Designing a minibinder against a corrinoid adenosyltransferase

The target is a corrinoid adenosyltransferase from Bacillota, or possibly one domain of it. The site is a largely hydrophobic helical surface bordered by polar loops. All structures and binding effects here are computed rather than measured.

The target sequence: MKITTKTGDQGSTDVRNQRLEKDHPLIGTLGLIDEVMASFIYAQANYPEKLDEFKDRVQELVLMSAIVAGYKTIDAFKQELITNLETTIDAVQHLDLDWYYPFNDVYRATLNVLRTQVRKMERSIIATFKETTDYPIIRIYVNRLSDYIFALMNKV

The starting binder, our first reference: RRRRRRRRRGRDDEDDALVLLFILIQYLAVRRVIRDSGGTSSAYAFLEDLERRAAAYDVDAVDFDDDEGLDPDAILAAVRARLRRRR

Predicted structure:
């Protein structure tokens, strides 16, 4: 019974599966930028006094999205966006980074979820740049972004 | 006092403008990929979700020459209106 449609089911299934599996890599990357944006906003909304600076990160991600999508030139992505992240990273780098498990610490747990999502987005961006236009300054920014979140987890 | 409420609304208006701009970027990019490379169920679901988000900011999908979707000019107008109130 389930084999009676081998020709139809297998052929139709293969075409549908191939079509569904042939997402342009940019679709996946746009979705992950959206997810990371949502997580930055979630963190900011829960800790508006500590994480007001996340509004700037959101603006930077919107700019990054516009460049990746081809609606702005890479010239709009300035080096100081990276330097600003590195300022925060450097503030904790020389110190005793005794990061513990964020159990019972919702602030650091929220930041750690965001950090892992940023790392997932970074992998997707690298894969997309292999098939489209490579932007080294964006790769560096996204790489620093997860370190910046880790630094915030160790700062207060 | 009204000044304090305006300042909070100005910040909210700026946030809303940024969100609308992000929605526009995502929408145009996904539509272009669908046009140039073909669509998937996930790509169309992404567009529908972006339309729902824009509607929450009072920008509705419209029928346009056998096409249905967000009008980029309507989104940009909504962005500009929010930023003018900020000033």
């Amino acid at each position: 019974m389930k084999i009676t449609t081998k020709t139809g089911d297998q052929g139709s299934t293969d075409v549908r599966n191939q079509r569904l599996e042939k997402d342009h890599p940019l679709i996946g990357t746009l979705g992950l930028i959206d997810e990371v944006m949502a997580s930055f906003i979630y963190a900011q909304a829960n800790y508006p006094e500590k994480l007001d600076e996340f509004k700037d990160r959101v603006q930077e991600l919107v700019l990054m999205s516009a460049i990746v999508a081809g609606y702005k030139t890479i010239d709009a992505f300035k080096q100081e966006l990276i330097t600003n992240l590195e300022t925060t990273i450097d503030a904790v780098q020389h110190l005793d980074l005794d990061w513990y498990y964020p159990f019972n610490d919702v602030y650091r747990a929220t930041l750690n979820v965001l950090r892992t999502q940023v790392r997932k987005m970074e992998r997707s961006i690298i894969a997309t740049f292999k098939e489209t236009t490579d932007y080294p300054i964006i790769r560096i920014y996204v790489n620093r972004l997860s370190d910046y979140i880790f630094a915030l987890m160790n700062k207060v | 006092r009204r000044r304090r409420r305006r300042r909070r609304r100005g910040r909210d208006d700026e946030d809303d403008a940024l969100v609308l701009l992000f929605i526009l970027i995502q929408y145009l990019a996904v539509r272009r990929v669908i046009r140039d490379s073909g669509g998937t169920s996930s790509a169309y679901a992404f567009l529908e979700d972006l339309e729902r988000r824009a509607a929450a900011y009072d920008v509705d999908a419209v029928d346009f020459d056998d096409d249905e979707g967000l009008d980029p000019d309507a989104i940009l107008a909504a962005v500009r209106a929010r930023l003018r109130r900020r000033r």

Each variant mutates the reference, the best binder so far, and replaces it only by improving on it.

Binder Ala29 grazes target Leu30, Ala69 and Tyr71, while Val33 rests on target His24, Leu26 and Ile27. Would Ala29→Val with Val33→Asp help or hurt? Hurt badly, the prediction says. No reliable bound arrangement emerges. A carboxylate against hydrophobic side chains is a plausible cause, though crowding at 29 could contribute.

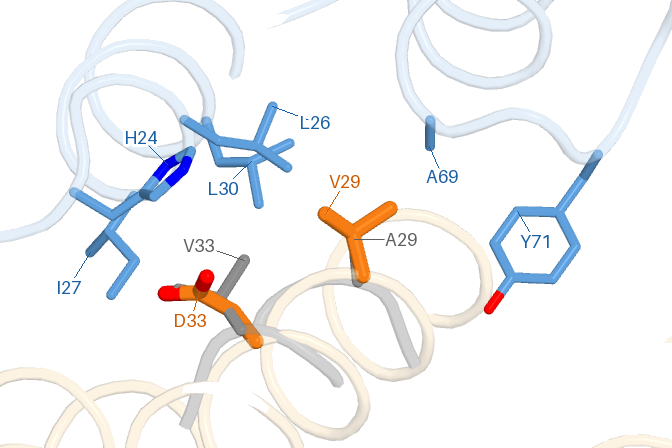
Ala29→Val and Val33→Asp near target Leu26, Ile27 and Tyr71, with old side chains gray, new ones orange and target residues blue. Only one of the repeated predictions is pictured each time, with dashes for its possible hydrogen bonds; the description keeps to bonds found in a majority of the models.

Next come Leu21→Lys, Ile25→Val and Arg32→Phe. The leucine brushes target Val62, the isoleucine meets Ser65 and Ala66, and the arginine hydrogen-bonds to Tyr71 and the Ala69 backbone. What is the predicted effect? None. The binder shifts, Lys21 and Val25 lean on target Val62, and Phe32 lies against Tyr71, so new packing may offset the lost hydrogen bonds.

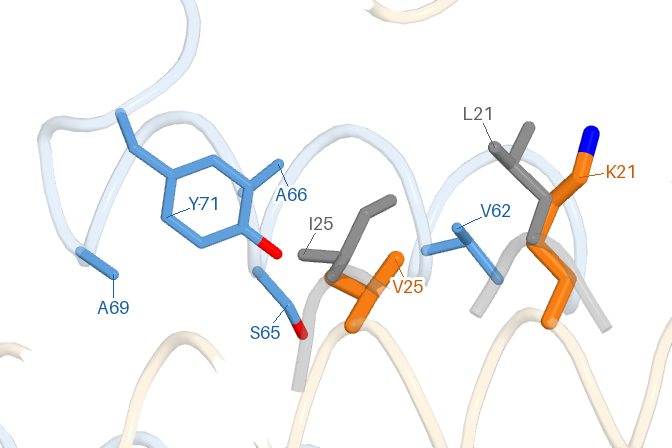
Ile25→Val and Leu21→Lys beside target Val62, Ser65 and Ala66.

Binder Ser37 skims target His24, and Phe46 covers target Leu30 and Gly31. Should we anticipate weaker binding from Ser37→Thr with Phe46→Met? No, comparable binding is expected. Thr37 settles against the histidine and Met46 keeps the leucine contact, suggesting that the ring is replaceable.

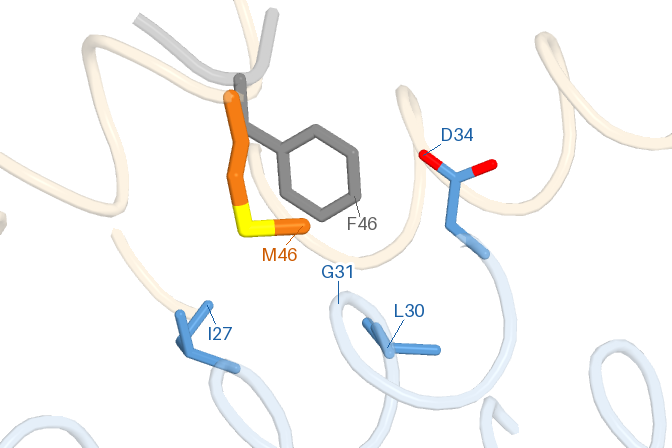
Phe46→Met near target Leu30 and Gly31.

Binder Arg11 has no steady partner, Asp15 pairs with target Lys55, and Phe22 sits among target Ile33, Asp34, Met37, Val62 and Ser65. Is binding preserved with Arg11→Glu, Asp15→Ile and Phe22→Ala? Essentially yes, by prediction. The salt bridge goes, and Ala22 reaches only target Met37 and Val62. The binder shifts and gains contacts elsewhere, which may compensate.

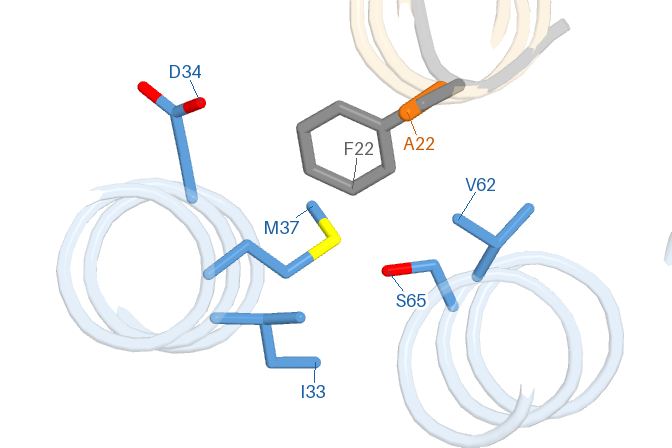
Phe22→Ala among target Ile33, Met37 and Val62.

Can Leu18→Phe, Val19→Ile and Phe46→Leu out-bind the reference, where Leu18 lies on target Val58, Gln59 and Val62, Val19 has no lasting contact, and Phe46 covers target Leu30 and Gly31? No, the prediction is a tie. Phe18 keeps target Gln59 and Val62, while Ile19 and Leu46 hardly engage. New hydrogen bonds elsewhere may balance the lost packing.

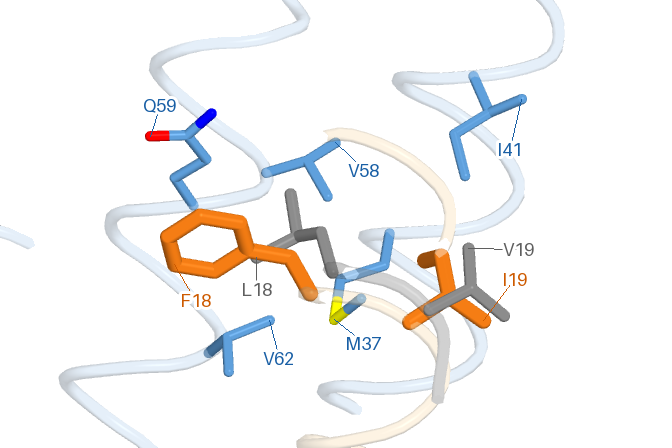
Leu18→Phe and Val19→Ile facing target Met37, Val58, Gln59 and Val62.

Binder Ser37 skims target His24, Phe46 rests on target Leu30 and Gly31, and Asp49 has no steady partner. Would Ser37→Glu, Phe46→Tyr and Asp49→Glu help or hurt? Help, in the prediction, and this becomes the reference. Tyr46 lies on target Gly31 and Asp34 and hydrogen-bonds to the latter, while Glu37 still only skims. In the shifted complex, binder Pro72 reaches target Tyr71 and Lys72, and Asp73 pairs with that lysine. These gains plausibly outweigh placing Glu49 near the like-charged target Asp34.

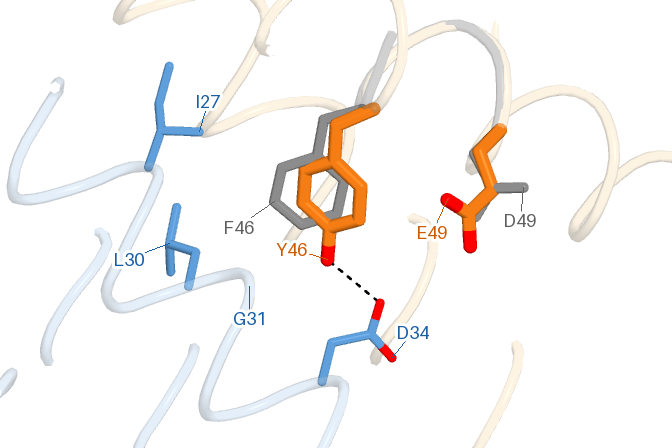
Phe46→Tyr and Asp49→Glu near target Gly31 and Asp34.

Take Arg11→Gln, Leu28→Glu and Glu68→Arg, where only the leucine has a steady partner, target Tyr71. Which word describes the predicted effect? Decline, and a steep one. Glu28 still meets the ring, but binder Pro72 and Asp73 lose their contacts. Charge beside the tyrosine may unsettle this edge, although the other mutations could contribute.

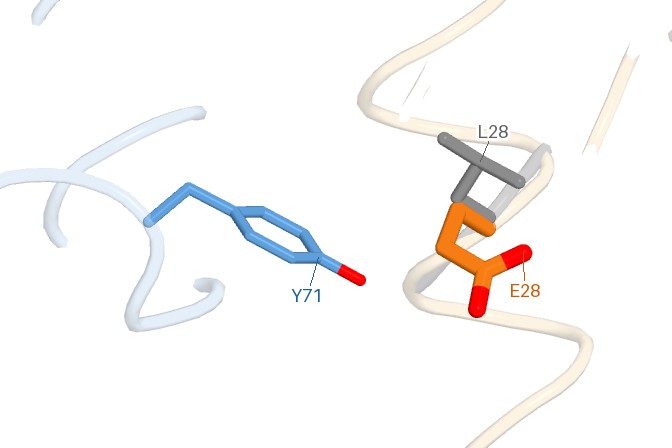
Leu28→Glu against target Tyr71.

Binder Glu37 grazes target His24, and Tyr46 holds target Gly31 and Asp34. Would we expect Glu37→Ser with Tyr46→Leu to bind less well? Yes, weaker binding is anticipated. Ser37 grazes as before, but Leu46 merely brushes target Ile27. Since leucine was tolerated in place of phenylalanine, the loss probably reflects tyrosine's hydrogen bond.

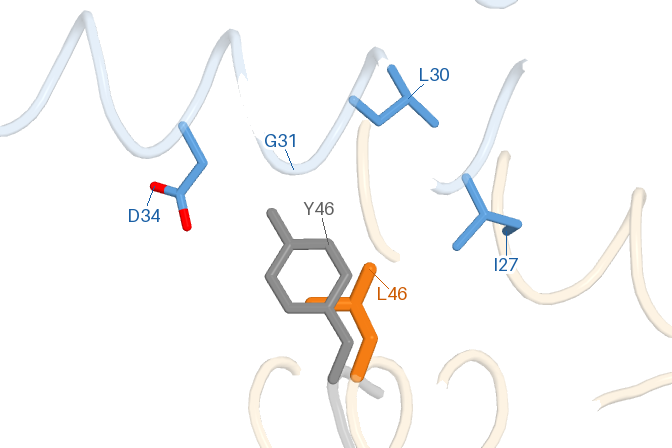
Tyr46→Leu near target Ile27, Gly31 and Asp34.

Does binding survive Tyr46→Arg with Pro72→Arg, replacing the ring on target Gly31 and Asp34 and the proline on target Tyr71 and Lys72? It is predicted to be reduced. Arg46 forms a salt bridge with target Asp34, but Arg72 finds no partner and binder Gln26 loses its hydrogen bonds. The charge pair apparently cannot repay those losses.

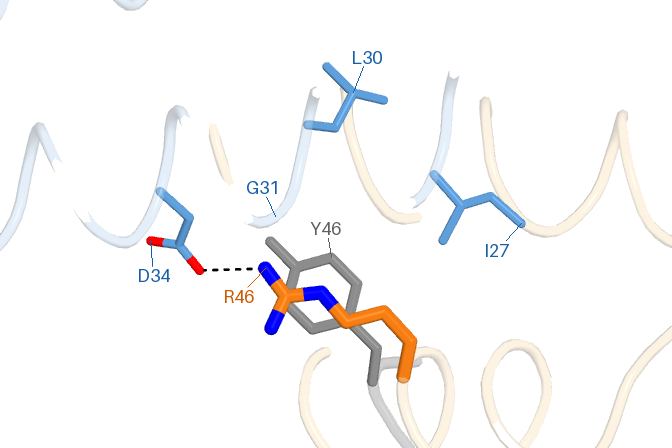
Tyr46→Arg near target Gly31 and Asp34.

Binder Val19 brushes target Met37 and Ile41, Leu70 brushes target Tyr71, and Gln26 hydrogen-bonds to target Ser65 and the Leu30 backbone. Can Val19→Trp, Gln26→Met and Leu70→Tyr beat the reference? No, the variant falls short in the prediction. Trp19 presses on target Met37 and Ile41, Tyr70 adds little, and Met26 meets target Asp34 without replacing the hydrogen bonds. Losing them, along with neighboring contacts, likely outweighs the added bulk.

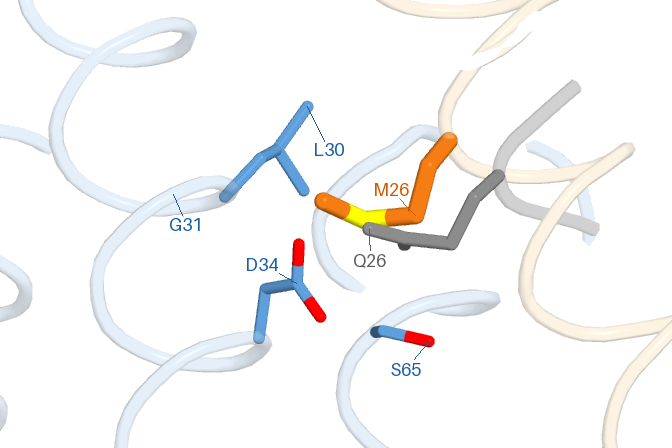
Gln26→Met near target Leu30, Asp34 and Ser65.

Binder Leu28 leans on target Tyr71, and Asp73 pairs with target Lys72. Would Leu28→Ser with Asp73→Glu help or hurt? The modelled answer is hurt. Ser28 still touches the ring, but Glu73 loses the salt bridge despite keeping its charge. Side-chain length may matter at 73, as may hydrophobic cover at 28.

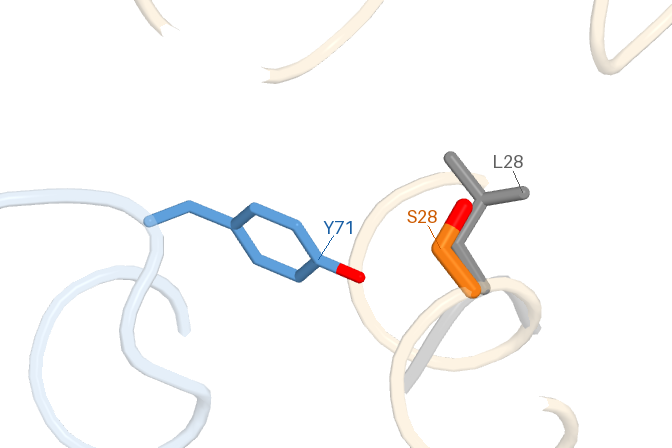
Leu28→Ser beside target Tyr71.

Consider Arg32→Val with Asp73→Gly, at the arginine bonded to target Ala69 and Tyr71 and the aspartate paired with target Lys72. What is the predicted consequence, briefly? A large decline. Val32 scarcely reaches the tyrosine, Gly73 holds nothing, and binder Pro72 disengages. Unlike phenylalanine earlier, valine seems too short to offer packing in exchange.

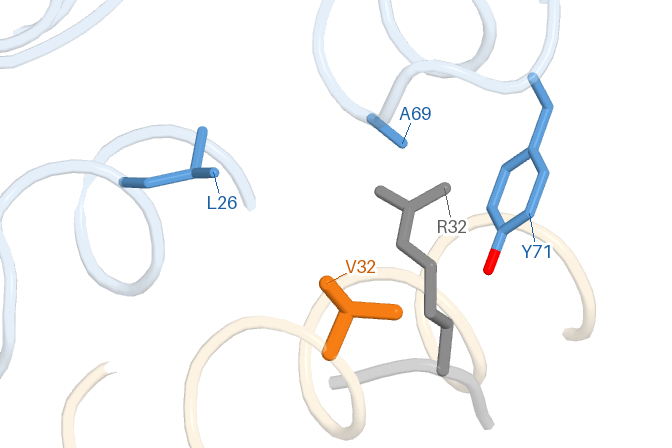
Arg32→Val near target Ala69 and Tyr71.

Binder Ile25 meets target Ser65, Ala66 and Tyr71, Gln26 bonds to target Leu30 and Ser65, and Val33 rests on target Leu26 and Ile27. Should Ile25→Trp, Gln26→Met and Val33→Met weaken binding? Yes, much weaker binding is anticipated. Each new side chain finds some packing, but the glutamine's hydrogen bonds vanish again, and the extra bulk may spoil the fit.

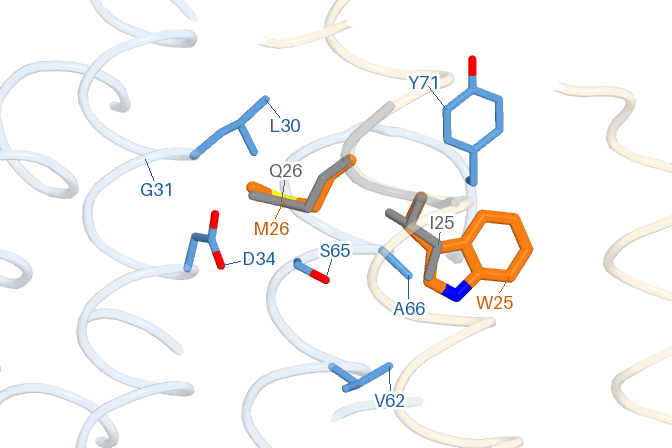
Ile25→Trp and Gln26→Met facing target Leu30, Ser65, Ala66 and Tyr71.

Is binding preserved with Phe22→Trp and Arg32→Trp, where the phenylalanine nestles around target Met37 and Val62 and the arginine bonds to target Ala69 and Tyr71? No, predicted binding drops sharply, and the binder cannot be placed with confidence. Both positions have accepted other side chains, so tryptophan may be too large at one or both.

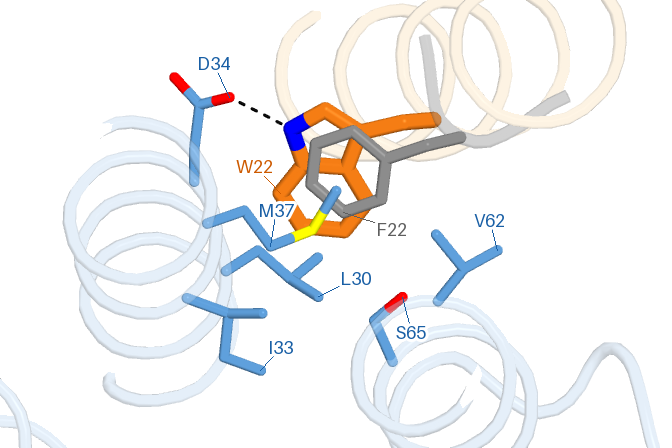
Phe22→Trp among target Ile33, Met37, Val62 and Ser65.

Binder Ile25 touches target Ser65, Ala66 and Tyr71, while Gly39 and Asp67 graze target His24 and Tyr71 respectively. Can Ile25→Val, Gly39→Ala and Asp67→Ile out-bind the reference? No, the prediction falls far short. Val25 keeps only target Ala66, the other two lose touch, and binder Tyr46 loses its packing. Valine was tolerated at 25 before, so the loop mutations or the changed context may be responsible.

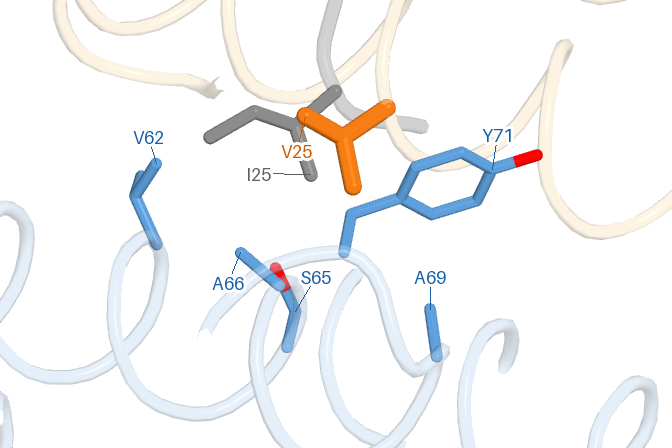
Ile25→Val near target Ser65, Ala66 and Tyr71.

Binder Asp36 has no steady partner, and Thr40 lies against target Lys22 and His24. Would Asp36→Arg with Thr40→Ser help or hurt? Neither, really, in the prediction. Arg36 stays free and Ser40 only brushes target Asp23 and His24, suggesting that these side chains contribute little.

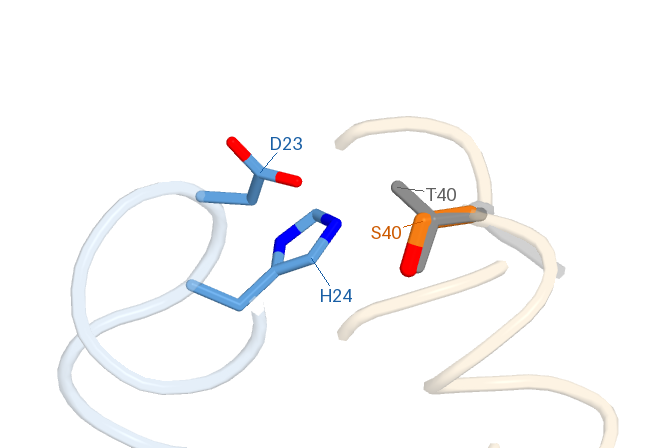
Thr40→Ser near target Asp23 and His24, with the old binder laid onto the new pose.

Binder Val19 skims target Met37 and Ile41, and Pro72 rests on target Tyr71 and Lys72. Which word fits the predicted effect of Val19→Glu with Pro72→Phe? Improvement, and the variant becomes the reference. Glu19 makes no steady contact, whereas Phe72 lies on target Ala66 and Lys72 and forms a backbone hydrogen bond with Tyr71, which binder Ile75 now touches. Replacing proline adds a backbone NH, but arginine gained nothing here, so the ring probably matters too. Binder Asp15 loses its salt bridge, evidently an affordable cost.

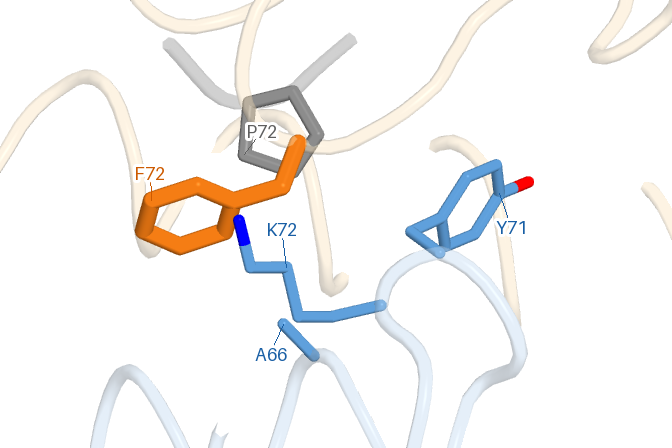
Pro72→Phe beside target Ala66, Tyr71 and Lys72.

This is the best design overall, predicted with a confident interface and far better binding than the start. It carries Val19→Glu, Ser37→Glu, Phe46→Tyr, Asp49→Glu and Pro72→Phe.

Its sequence: RRRRRRRRRGRDDEDDALELLFILIQYLAVRRVIRDEGGTSSAYAYLEELERRAAAYDVDAVDFDDDEGLDFDAILAAVRARLRRRR

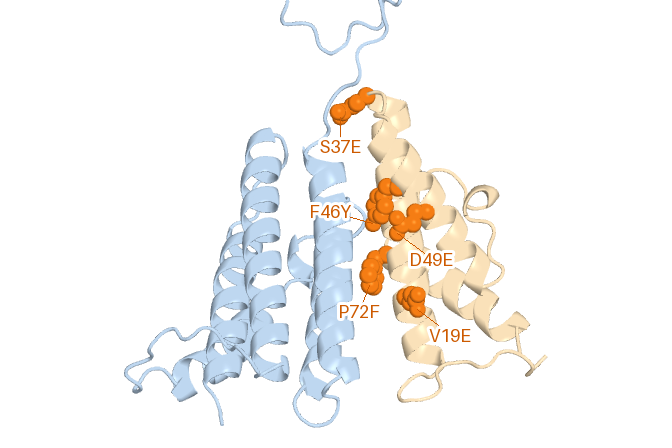
The final complex, with the target pale blue, the binder pale orange and side chains differing from the start as orange spheres.

So what does this target want? Since mutations came in groups, individual assignments remain inferences. The predictions favor moderately sized hydrophobic side chains at binder positions 18, 21, 22, 25, 30 and 33, covering the target from Ile27 across Met37 to Val62 and Ala66. Within that surface they favor glutamine at binder 26 for its hydrogen bonds, and tyrosine at 46 facing target Asp34, with binder Arg53 supplying a salt bridge.

Around target Tyr71 and Lys72, they favor leucine at binder 28, arginine or perhaps phenylalanine at 32, phenylalanine at 72 and aspartate at 73. They disfavor acidic side chains at binder 28 and 33, tryptophan at 22, 25 and 32, and trading well-placed hydrogen bonds for bulk alone.